A binder for the death domain of zebrafish TRADD (tumor necrosis factor receptor type 1-associated DEATH domain protein) has a mixed surface to contend with. At the site considered here, leucines and isoleucines sit among acidic and basic side chains, and loops expose stretches of polar backbone. Covering the greasy parts displaces water, but any polar group buried along the way needs a new partner.

The target sequence: TPADQQRFAAHVGRDWKRVGRALQKNCRALKGPAIDNLAYEYEREGLYEQAYQLLGRFIQSEGRSAKLSRLISALEETKMTSMAEIMLGIQ

The starting binder, a nanobody: QLQLVESGGGLVQAGGSMRLSCAASGSIIDAAMGWHRQAPGKQRELVAAIYLKYTREDDSVKGRFTISRDNTKNTVYLQMNSLKVEDTAVYYCARRSDLLSHLEVYWGQGTQVTVSS

Here is the predicted structure of the unmutated complex.
């Protein structure tokens, strides 16, 4: 949801690419140069928008497979456990 | 299909304690479970959420409310201590497992908590 994207973008900061690489393992829309393309596309908007668009692409591509567990696993893999708690909201 | 049934609400004096329960008709292991509340004339707001070992409590209740769960009973609990009049609300149990729209969130019918001075 937009709230999930906002929450992610507000807190992930410079680590958004690392989280993206953890997510790309099982997400076709994020494979290849997709993450680097996102970085270039939104370079002027900055980290918040880059992270917002990353999670948005994951959700849009995966549809019903955009499980919270996949995001939490990516955050664990990148050692961002405080983010995992932040992502539990639904508003 | 999936059902969430809240229980444990009622009338309690300020400073008191109460425990809410939410029984789910199916497994809660892979889902985020949460408690929300809605006071008269206000928007529904998150109170606490739990997913596996991760928990989050809203700042307004941190230190006073604790969320927990029992996966074998598919039940989530909200322990409420040091209750205040402003905690008066209908408390709803919620479940979600994905990042899609709010239409993929399941809600219980709610249980009234009334805190009297």
């Amino acid at each position: 949801t937009p709230a999930d994207q906002q929450r992610f973008a507000a807190h992930v900061g410079r680590d958004w690419k690392r989280v993206g690489r953890a997510l790309q393992k099982n997400c076709r829309a994020l494979k290849g140069p997709a993450i680097d393309n996102l970085a270039y596309e939104y370079e002027r908007e900055g980290l918040y928008e880059q992270a917002y668009q990353l999670l948005g692409r994951f959700i849009q591509s995966e549809g019903r497979s955009a499980k919270l567990s996949r995001l939490i696993s990516a955050l664990e893999e990148t050692k961002m456990t405080s983010m995992a708690e932040i992502m539990l909201g639904i508003q | 299909q999936l059902q969430l049934v809240e229980s444990g609400g009622g009338l309690v004096q300020a400073g008191g304690s109460m425990r809410l329960s939410c029984a789910a008709s199916g497994s809660i292991i892979d889902a985020a479970m949460g408690w929300h509340r809605q006071a008269p004339g206000k928007q529904r707001e998150l109170v606490a959420a739990i997913y596996l070992k991760y928990t989050r409590e809203d700042d307004s209740v941190k230190g006073r409310f604790t969320i927990s769960r029992d996966n074998t009973k598919n039940t989530v609990y909200l322990q409420m201590n040091s209750l205040k009049v402003e905690d008066t609300a209908v408390y709803y149990c919620a479940r979600r497992s994905d990042l899609l729209s709010h239409l993929e969130v399941y809600w219980g019918q709610g249980t009234q908590v009334t805190v009297s001075s």

Every structure here was computed, and every effect came from comparing how the predicted interfaces ranked, with nothing measured. Residues are numbered sequentially along each chain, not by an antibody scheme. Each mutant was made from, and compared with, the best design so far, called the template.

R56E reversed a charge in the binder's CDR2 loop, where Arg56 hydrogen-bonded to the backbone of target Ile86 and lay near the like-charged target Arg7. Predicted affinity stayed about level, and the template was kept. Glu56 rested against target Ile90, as did binder Leu46, while binder His36 and Arg96 lost contact with it and Arg96 lost a bond to target Gly89. Any relief from repulsion may have been offset by these losses.

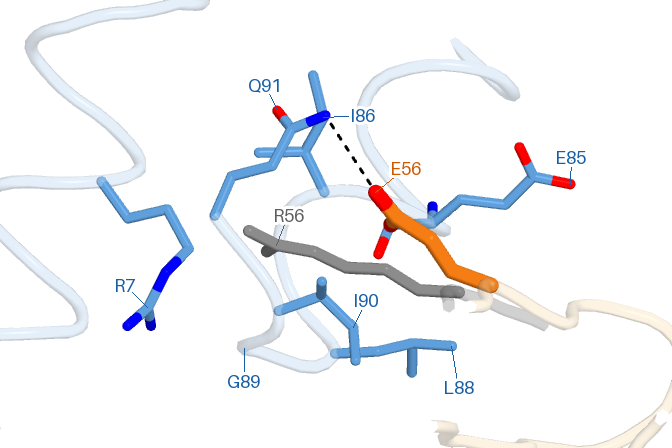
R56E, with the old side chain in gray, the new one in orange, and target residues including Arg7, Ile86 and Ile90 in blue. Dashes in these pictures mark polar contacts in a single prediction; the text counts only contacts that most of the models share.

R96H replaced a CDR3 arginine that, although also near target Arg7, formed a salt bridge with target Asp4, hydrogen-bonded to the backbone of target Met87 and Gly89, and leaned on target Ile90. The mutant was predicted to bind far more weakly. It could not be placed reliably on the target. Histidine is shorter and mostly neutral, so it probably could not serve both the acid and the backbone.

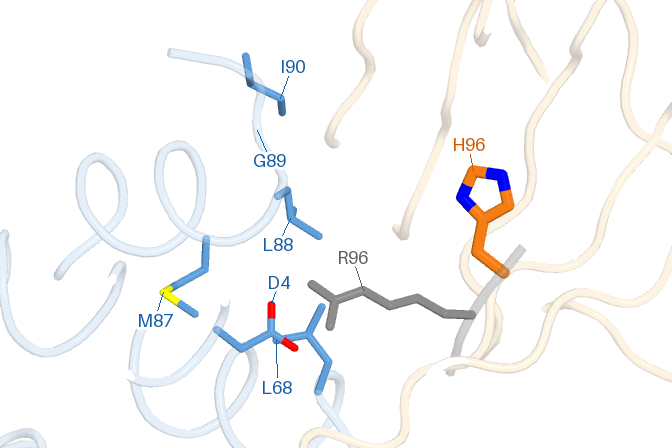
R96H beside target Asp4, Met87, Gly89 and Ile90.

In CDR2, Y51P exchanged a tyrosine that lay against target Ser69, Ile72 and Leu88. The predicted effect was strongly negative, and no dependable binding geometry emerged. Proline would cover less of this largely nonpolar patch, and its constrained backbone may also have distorted the loop.

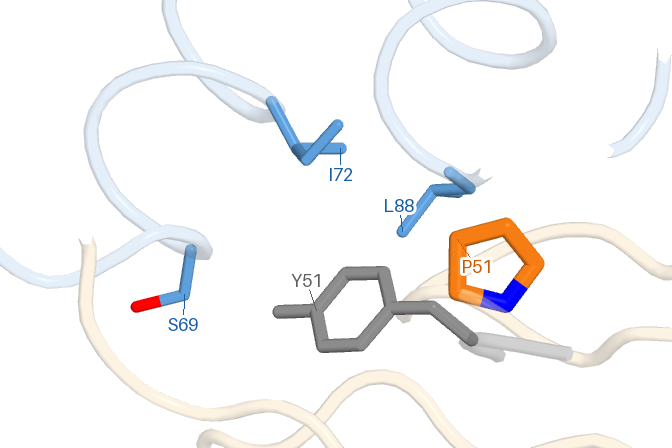
Y51P with target Ser69, Ile72 and Leu88.

S101D introduced an acid in CDR3, where serine only grazed target Thr1. No real change in binding was predicted, so serine stayed. Asp101 merely brushed target Thr1 and Pro2, which suggests a rim position where a charge can remain in water.

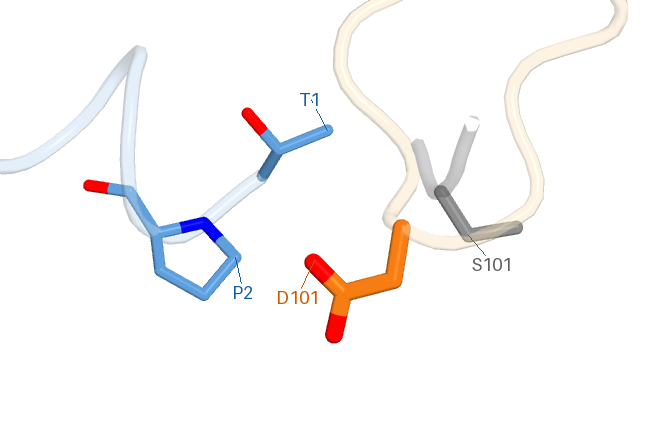
S101D near target Thr1 and Pro2.

S97R put a long, positive side chain on a CDR3 residue whose backbone hydrogen-bonded to the backbone of target Leu68. This substitution was expected to hurt badly. The modelled complex was too uncertain to supply new contacts, but arginine may have been hard to accommodate so close to the target's main chain and its positive Lys67.

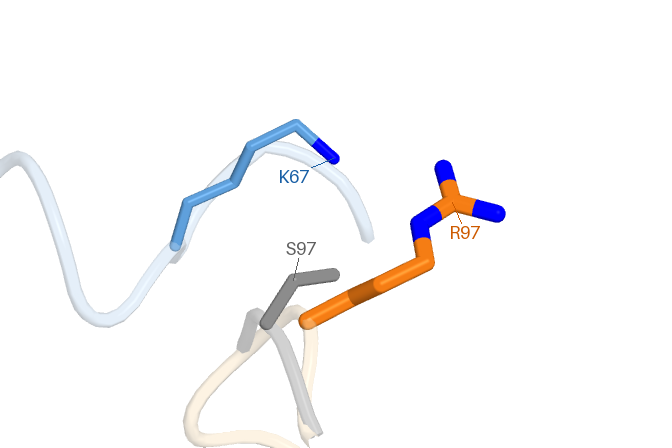
S97R alongside target Lys67.

T55W enlarged a CDR2 threonine that made glancing contact with target Glu85 and Leu88. The predicted effect was neutral, and the substitution was not kept. Tryptophan touched the same residues just as lightly, so its added surface probably lay outside the interface.

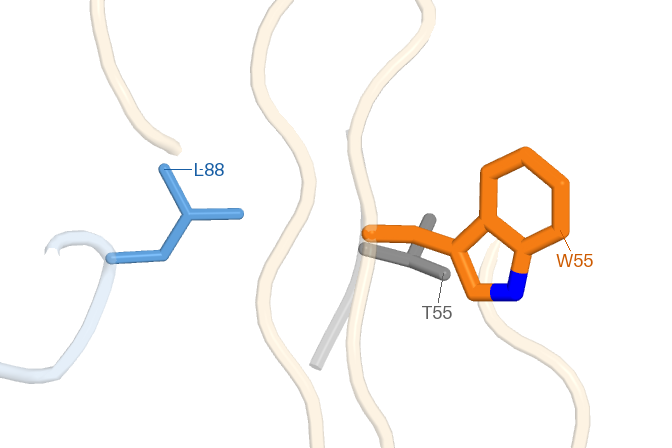
T55W next to target Leu88.

K53R swapped one positive side chain for another in CDR2, where lysine scarcely reached target Glu76. Predicted affinity hardly moved, leaving the template in place. Arg53 did form a salt bridge with that glutamate, but an exposed ion pair may repay little more than the cost of taking its charges out of water.

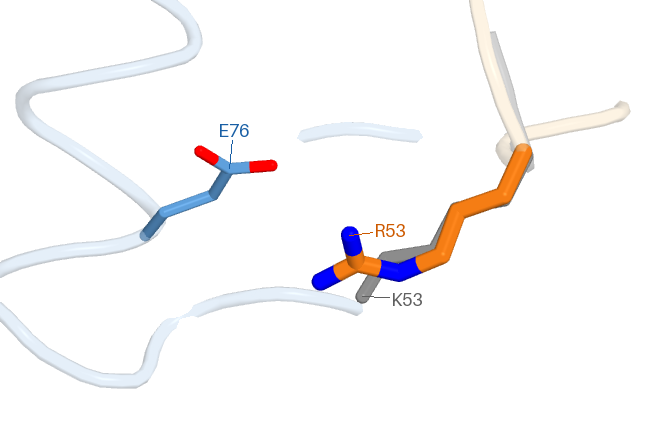
K53R with target Glu76.

L99N placed a polar amide in CDR3. The original leucine nestled among target Phe58, Ile59, Leu68, Leu71 and Asp4, and its backbone paired with that of target Thr1 and Ala66. The mutant was predicted to bind about as tightly as the template and was not adopted. Asn99 lay against target Arg64 instead, hydrogen-bonding to its backbone. Binder Lys53 and Asp98 gained salt bridges to target Glu76 and Lys67, respectively, while binder Arg96 lost its bonds to the target backbone. The rearrangement may have compensated for the lost hydrophobic packing.

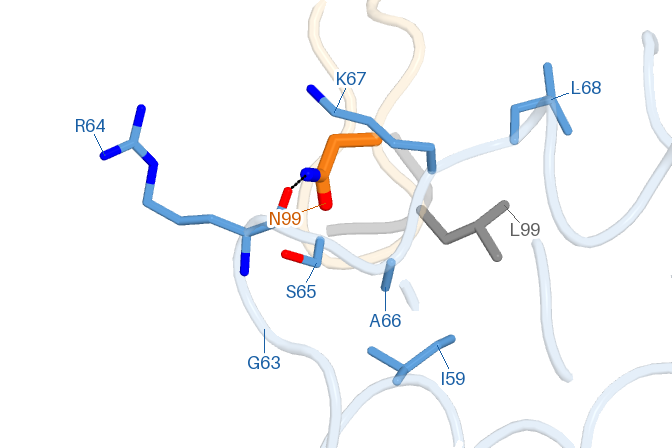
L99N among target Ile59, Arg64, Ala66, Lys67 and Leu68.

L99H put a polar ring in place of the same leucine, with its contacts in the hydrophobic pocket around target Phe58. Predicted binding was again essentially unchanged, as was the template. His99 bonded to the backbone of target Arg64, and binder Asp98 and Leu100 took over the main-chain bonds to target Leu68 and Thr1. The loop appeared able to shift and share its work among neighbors.

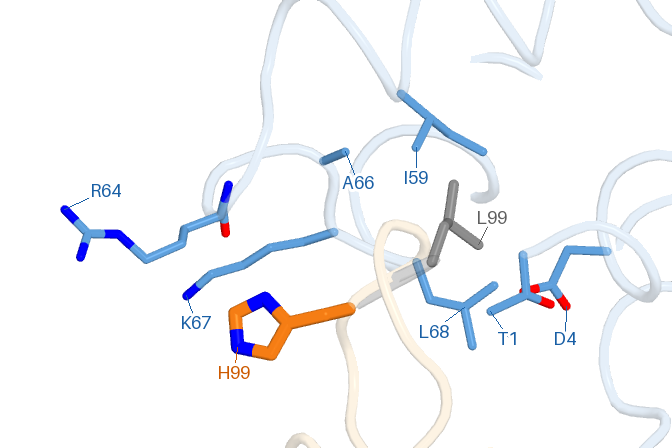
L99H with target Thr1, Asp4, Ile59, Arg64 and Leu68.

R96S trimmed the CDR3 arginine that linked target Asp4 to the backbone of target Met87 and Gly89. Predicted affinity decreased, and the binder's placement became uncertain. A small hydroxyl presumably lacked the reach and charge for that link, though the contacts do not explain why the drop was milder than with histidine.

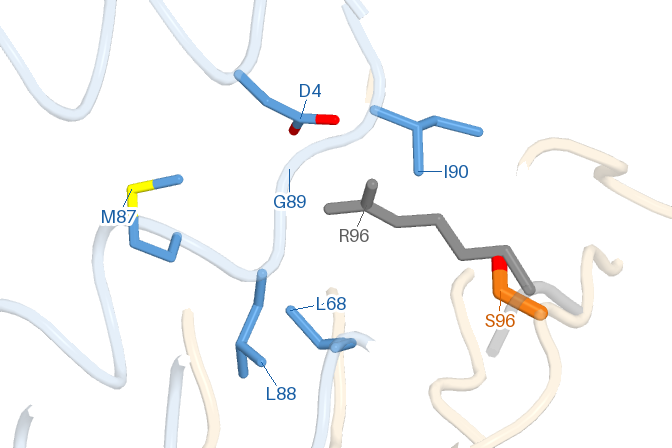
R96S laid onto the template's pose, with target Asp4, Met87, Gly89 and Ile90.

K53T removed the charge from the CDR2 lysine at the fringe of target Glu76. It was expected neither to help nor to hurt, and was left behind. Thr53 made no lasting target contact, and binder Arg96 slipped off target Ile90. The lysine had apparently contributed little.

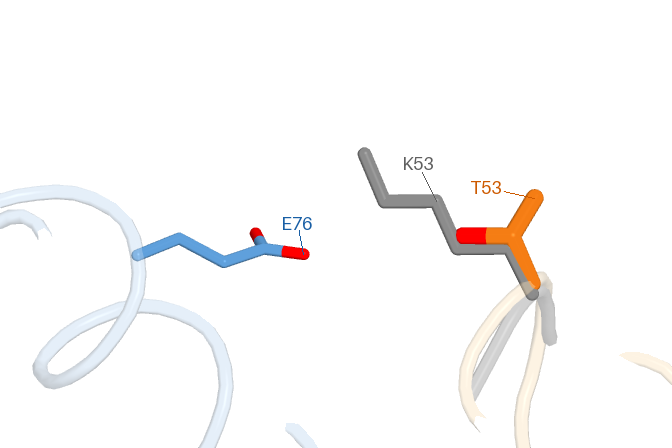
K53T near target Glu76.

Y54R replaced a CDR2 tyrosine that spread across target Ile72, Glu76, Thr81, Ala84 and Glu85 and hydrogen-bonded to Glu76. The substitution was predicted to diminish binding sharply, and it left no trustworthy model of the complex. Nearby glutamates might seem to invite arginine, but the patch probably depended more on a broad ring covering its nonpolar atoms.

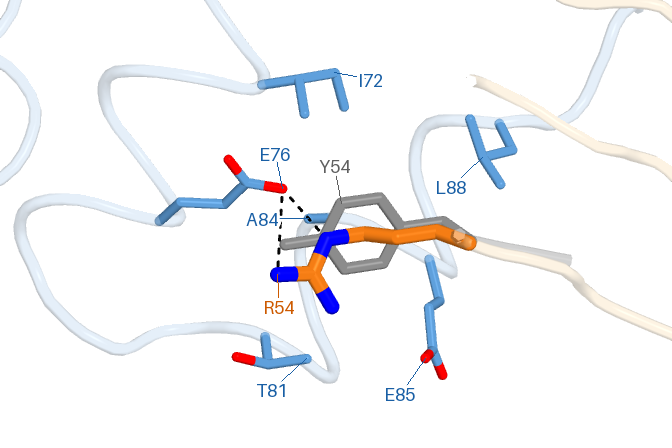
Y54R with target Ile72, Glu76, Thr81, Ala84 and Glu85.

R96N offered a short amide where the CDR3 arginine had paired with target Asp4 and held the target loop around Gly89. Predicted affinity fell steeply, with no well-defined bound arrangement. Asparagine can donate hydrogen bonds, but that alone was apparently insufficient without length or charge.

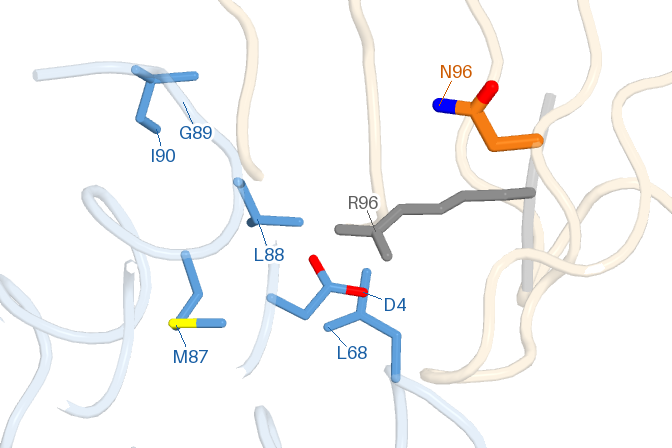
R96N beside target Asp4 and the stretch from Met87 to Ile90.

R96Q brought a longer amide to the same position between target Asp4 and the target backbone. This mutant, too, was predicted to bind much more weakly, and its orientation was unresolved. Extra reach did not rescue a neutral side chain, which points toward a role for arginine's charged tip.

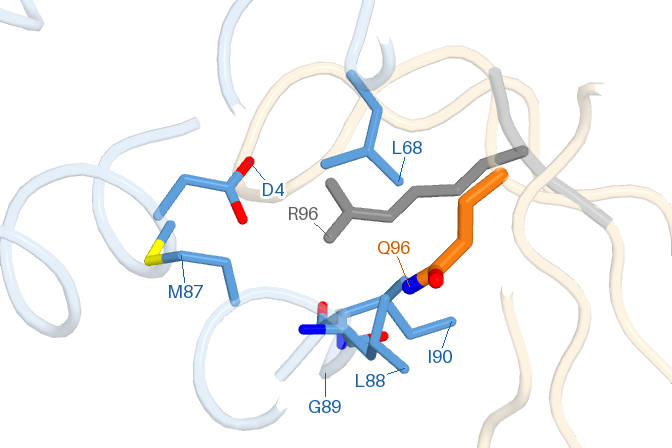
R96Q laid onto the template's pose, near target Asp4, Met87 and Gly89.

Y51I put a branched hydrocarbon in place of the CDR2 ring that covered target Ser69, Ile72 and Leu88. Predicted affinity held steady, and tyrosine was retained. Ile51 kept those contacts and added target Leu68, while binder Leu52 met target Ile72; hydrogen bonds from binder Tyr54 to target Glu76 and from binder Arg96 to target Met87 disappeared. Taken with the proline result, this suggests that the position needed nonpolar bulk on an ordinary backbone, with aromaticity optional.

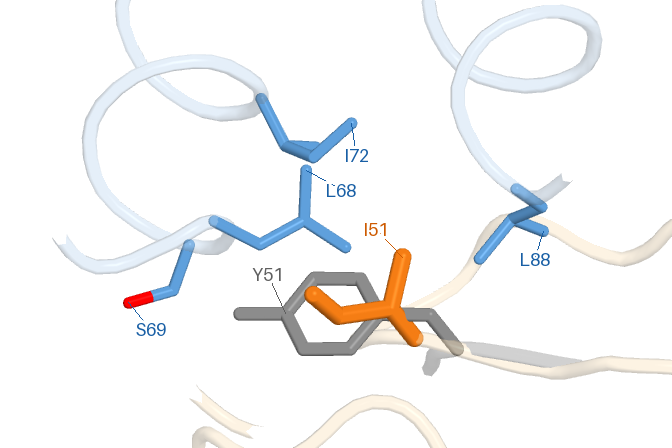
Y51I against target Leu68, Ser69, Ile72 and Leu88.

R96V made a nonpolar residue of the CDR3 arginine, which touched target Ile90 in addition to its polar partners. The predicted effect was large and negative, and the complex could not be modelled with confidence. Valine might suit a neighboring isoleucine, but its side chain can form neither a salt bridge nor hydrogen bonds, the likely reason for the loss.

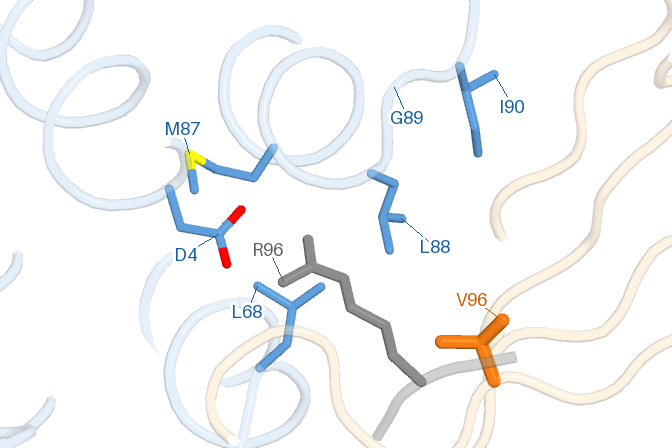
R96V with target Asp4, Leu68, Leu88 and Ile90.

K53L placed a hydrophobic side chain in CDR2, where lysine skimmed target Glu76. The mutant was predicted to bind much like the template and did not replace it. Leu53 found no consistent partner. With arginine, threonine and leucine all tolerated, this position probably faced mostly solvent.

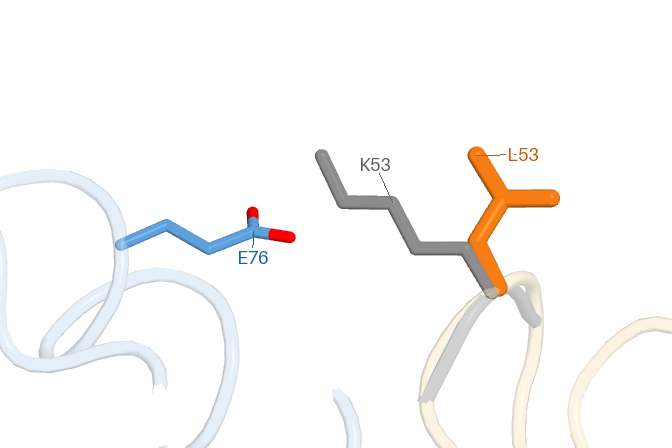
K53L beside target Glu76.

S97I introduced a branched, nonpolar side chain at the CDR3 serine whose backbone paired with that of target Leu68. The substitution was predicted to boost binding, and this mutant became the template. Ile97 had no persistent target contact, and binder Arg96 no longer rested on target Ile90, so the contacts do not explain the gain. One possibility is that compact, branched isoleucine favored a useful loop shape that long, charged arginine did not.

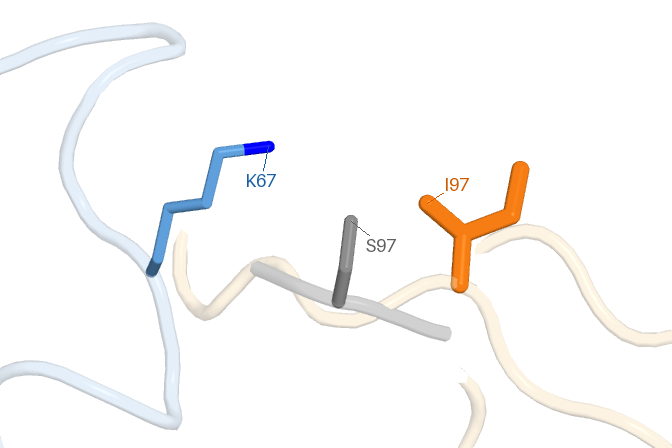
S97I near target Lys67.

G34S, made on the template carrying S97I, added a small side chain to a CDR1 glycine that had no regular contact with the target. Predicted affinity increased greatly, and the substitution was carried forward. Ser34 itself only brushed target Ile90, but binder Leu103 and Trp107 now closed against that residue. Binder Asp98 also met target Ser69, while binder Tyr54 lost its packing and hydrogen bond with target Glu76. Serine probably acted indirectly, steadying the binder surface around the target's Ile90.

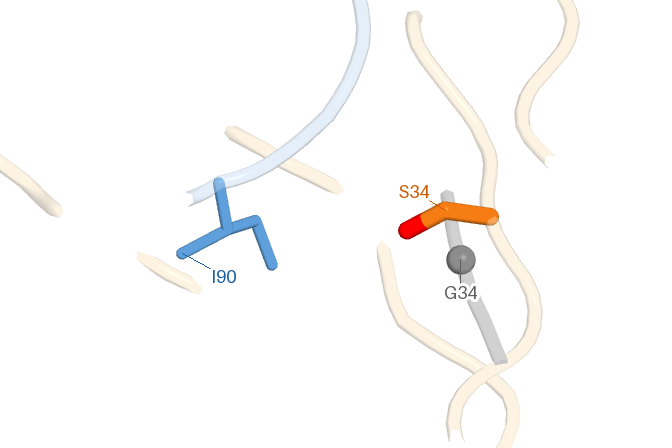
G34S with target Ile90.

The best design overall was G34S+S97I, which was predicted to bind far more tightly than the starting nanobody and had a confidently modelled interface.

Its sequence: QLQLVESGGGLVQAGGSMRLSCAASGSIIDAAMSWHRQAPGKQRELVAAIYLKYTREDDSVKGRFTISRDNTKNTVYLQMNSLKVEDTAVYYCARRIDLLSHLEVYWGQGTQVTVSS

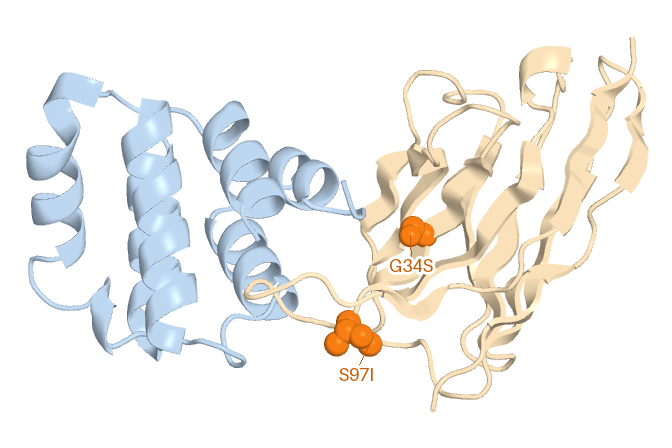
The whole final complex, with the target in pale blue, the binder in pale orange, and the G34S+S97I side chains as orange spheres.

The predictions favor a binder that combines hydrophobic coverage with a well-placed polar anchor. That anchor was binder Arg96, which in the final model paired with target Asp4 and bonded to the backbone of target Gly89. In CDR2, they favor tyrosine at position 54, over target Ile72 and Ala84, and tyrosine or isoleucine at 51, against target Ile72 and Leu88. Serine at binder position 34 and isoleucine at 97 were preferred despite little direct contact, and target Ile90 ended up surrounded by binder His36, Leu103, Val105 and Trp107.

The target pocket lined by Phe58, Ile59, Leu68 and Leu71 held binder Leu99 at the start and binder Leu100 in the final model, so the tip of CDR3 appears to have some freedom. Binder positions 53, 55, 56, 99 and 101 tolerated the substitutions tried without a clear predicted gain. What the predictions advise against in the binder is proline at 51, arginine at 54 or 97, and giving up the arginine at 96.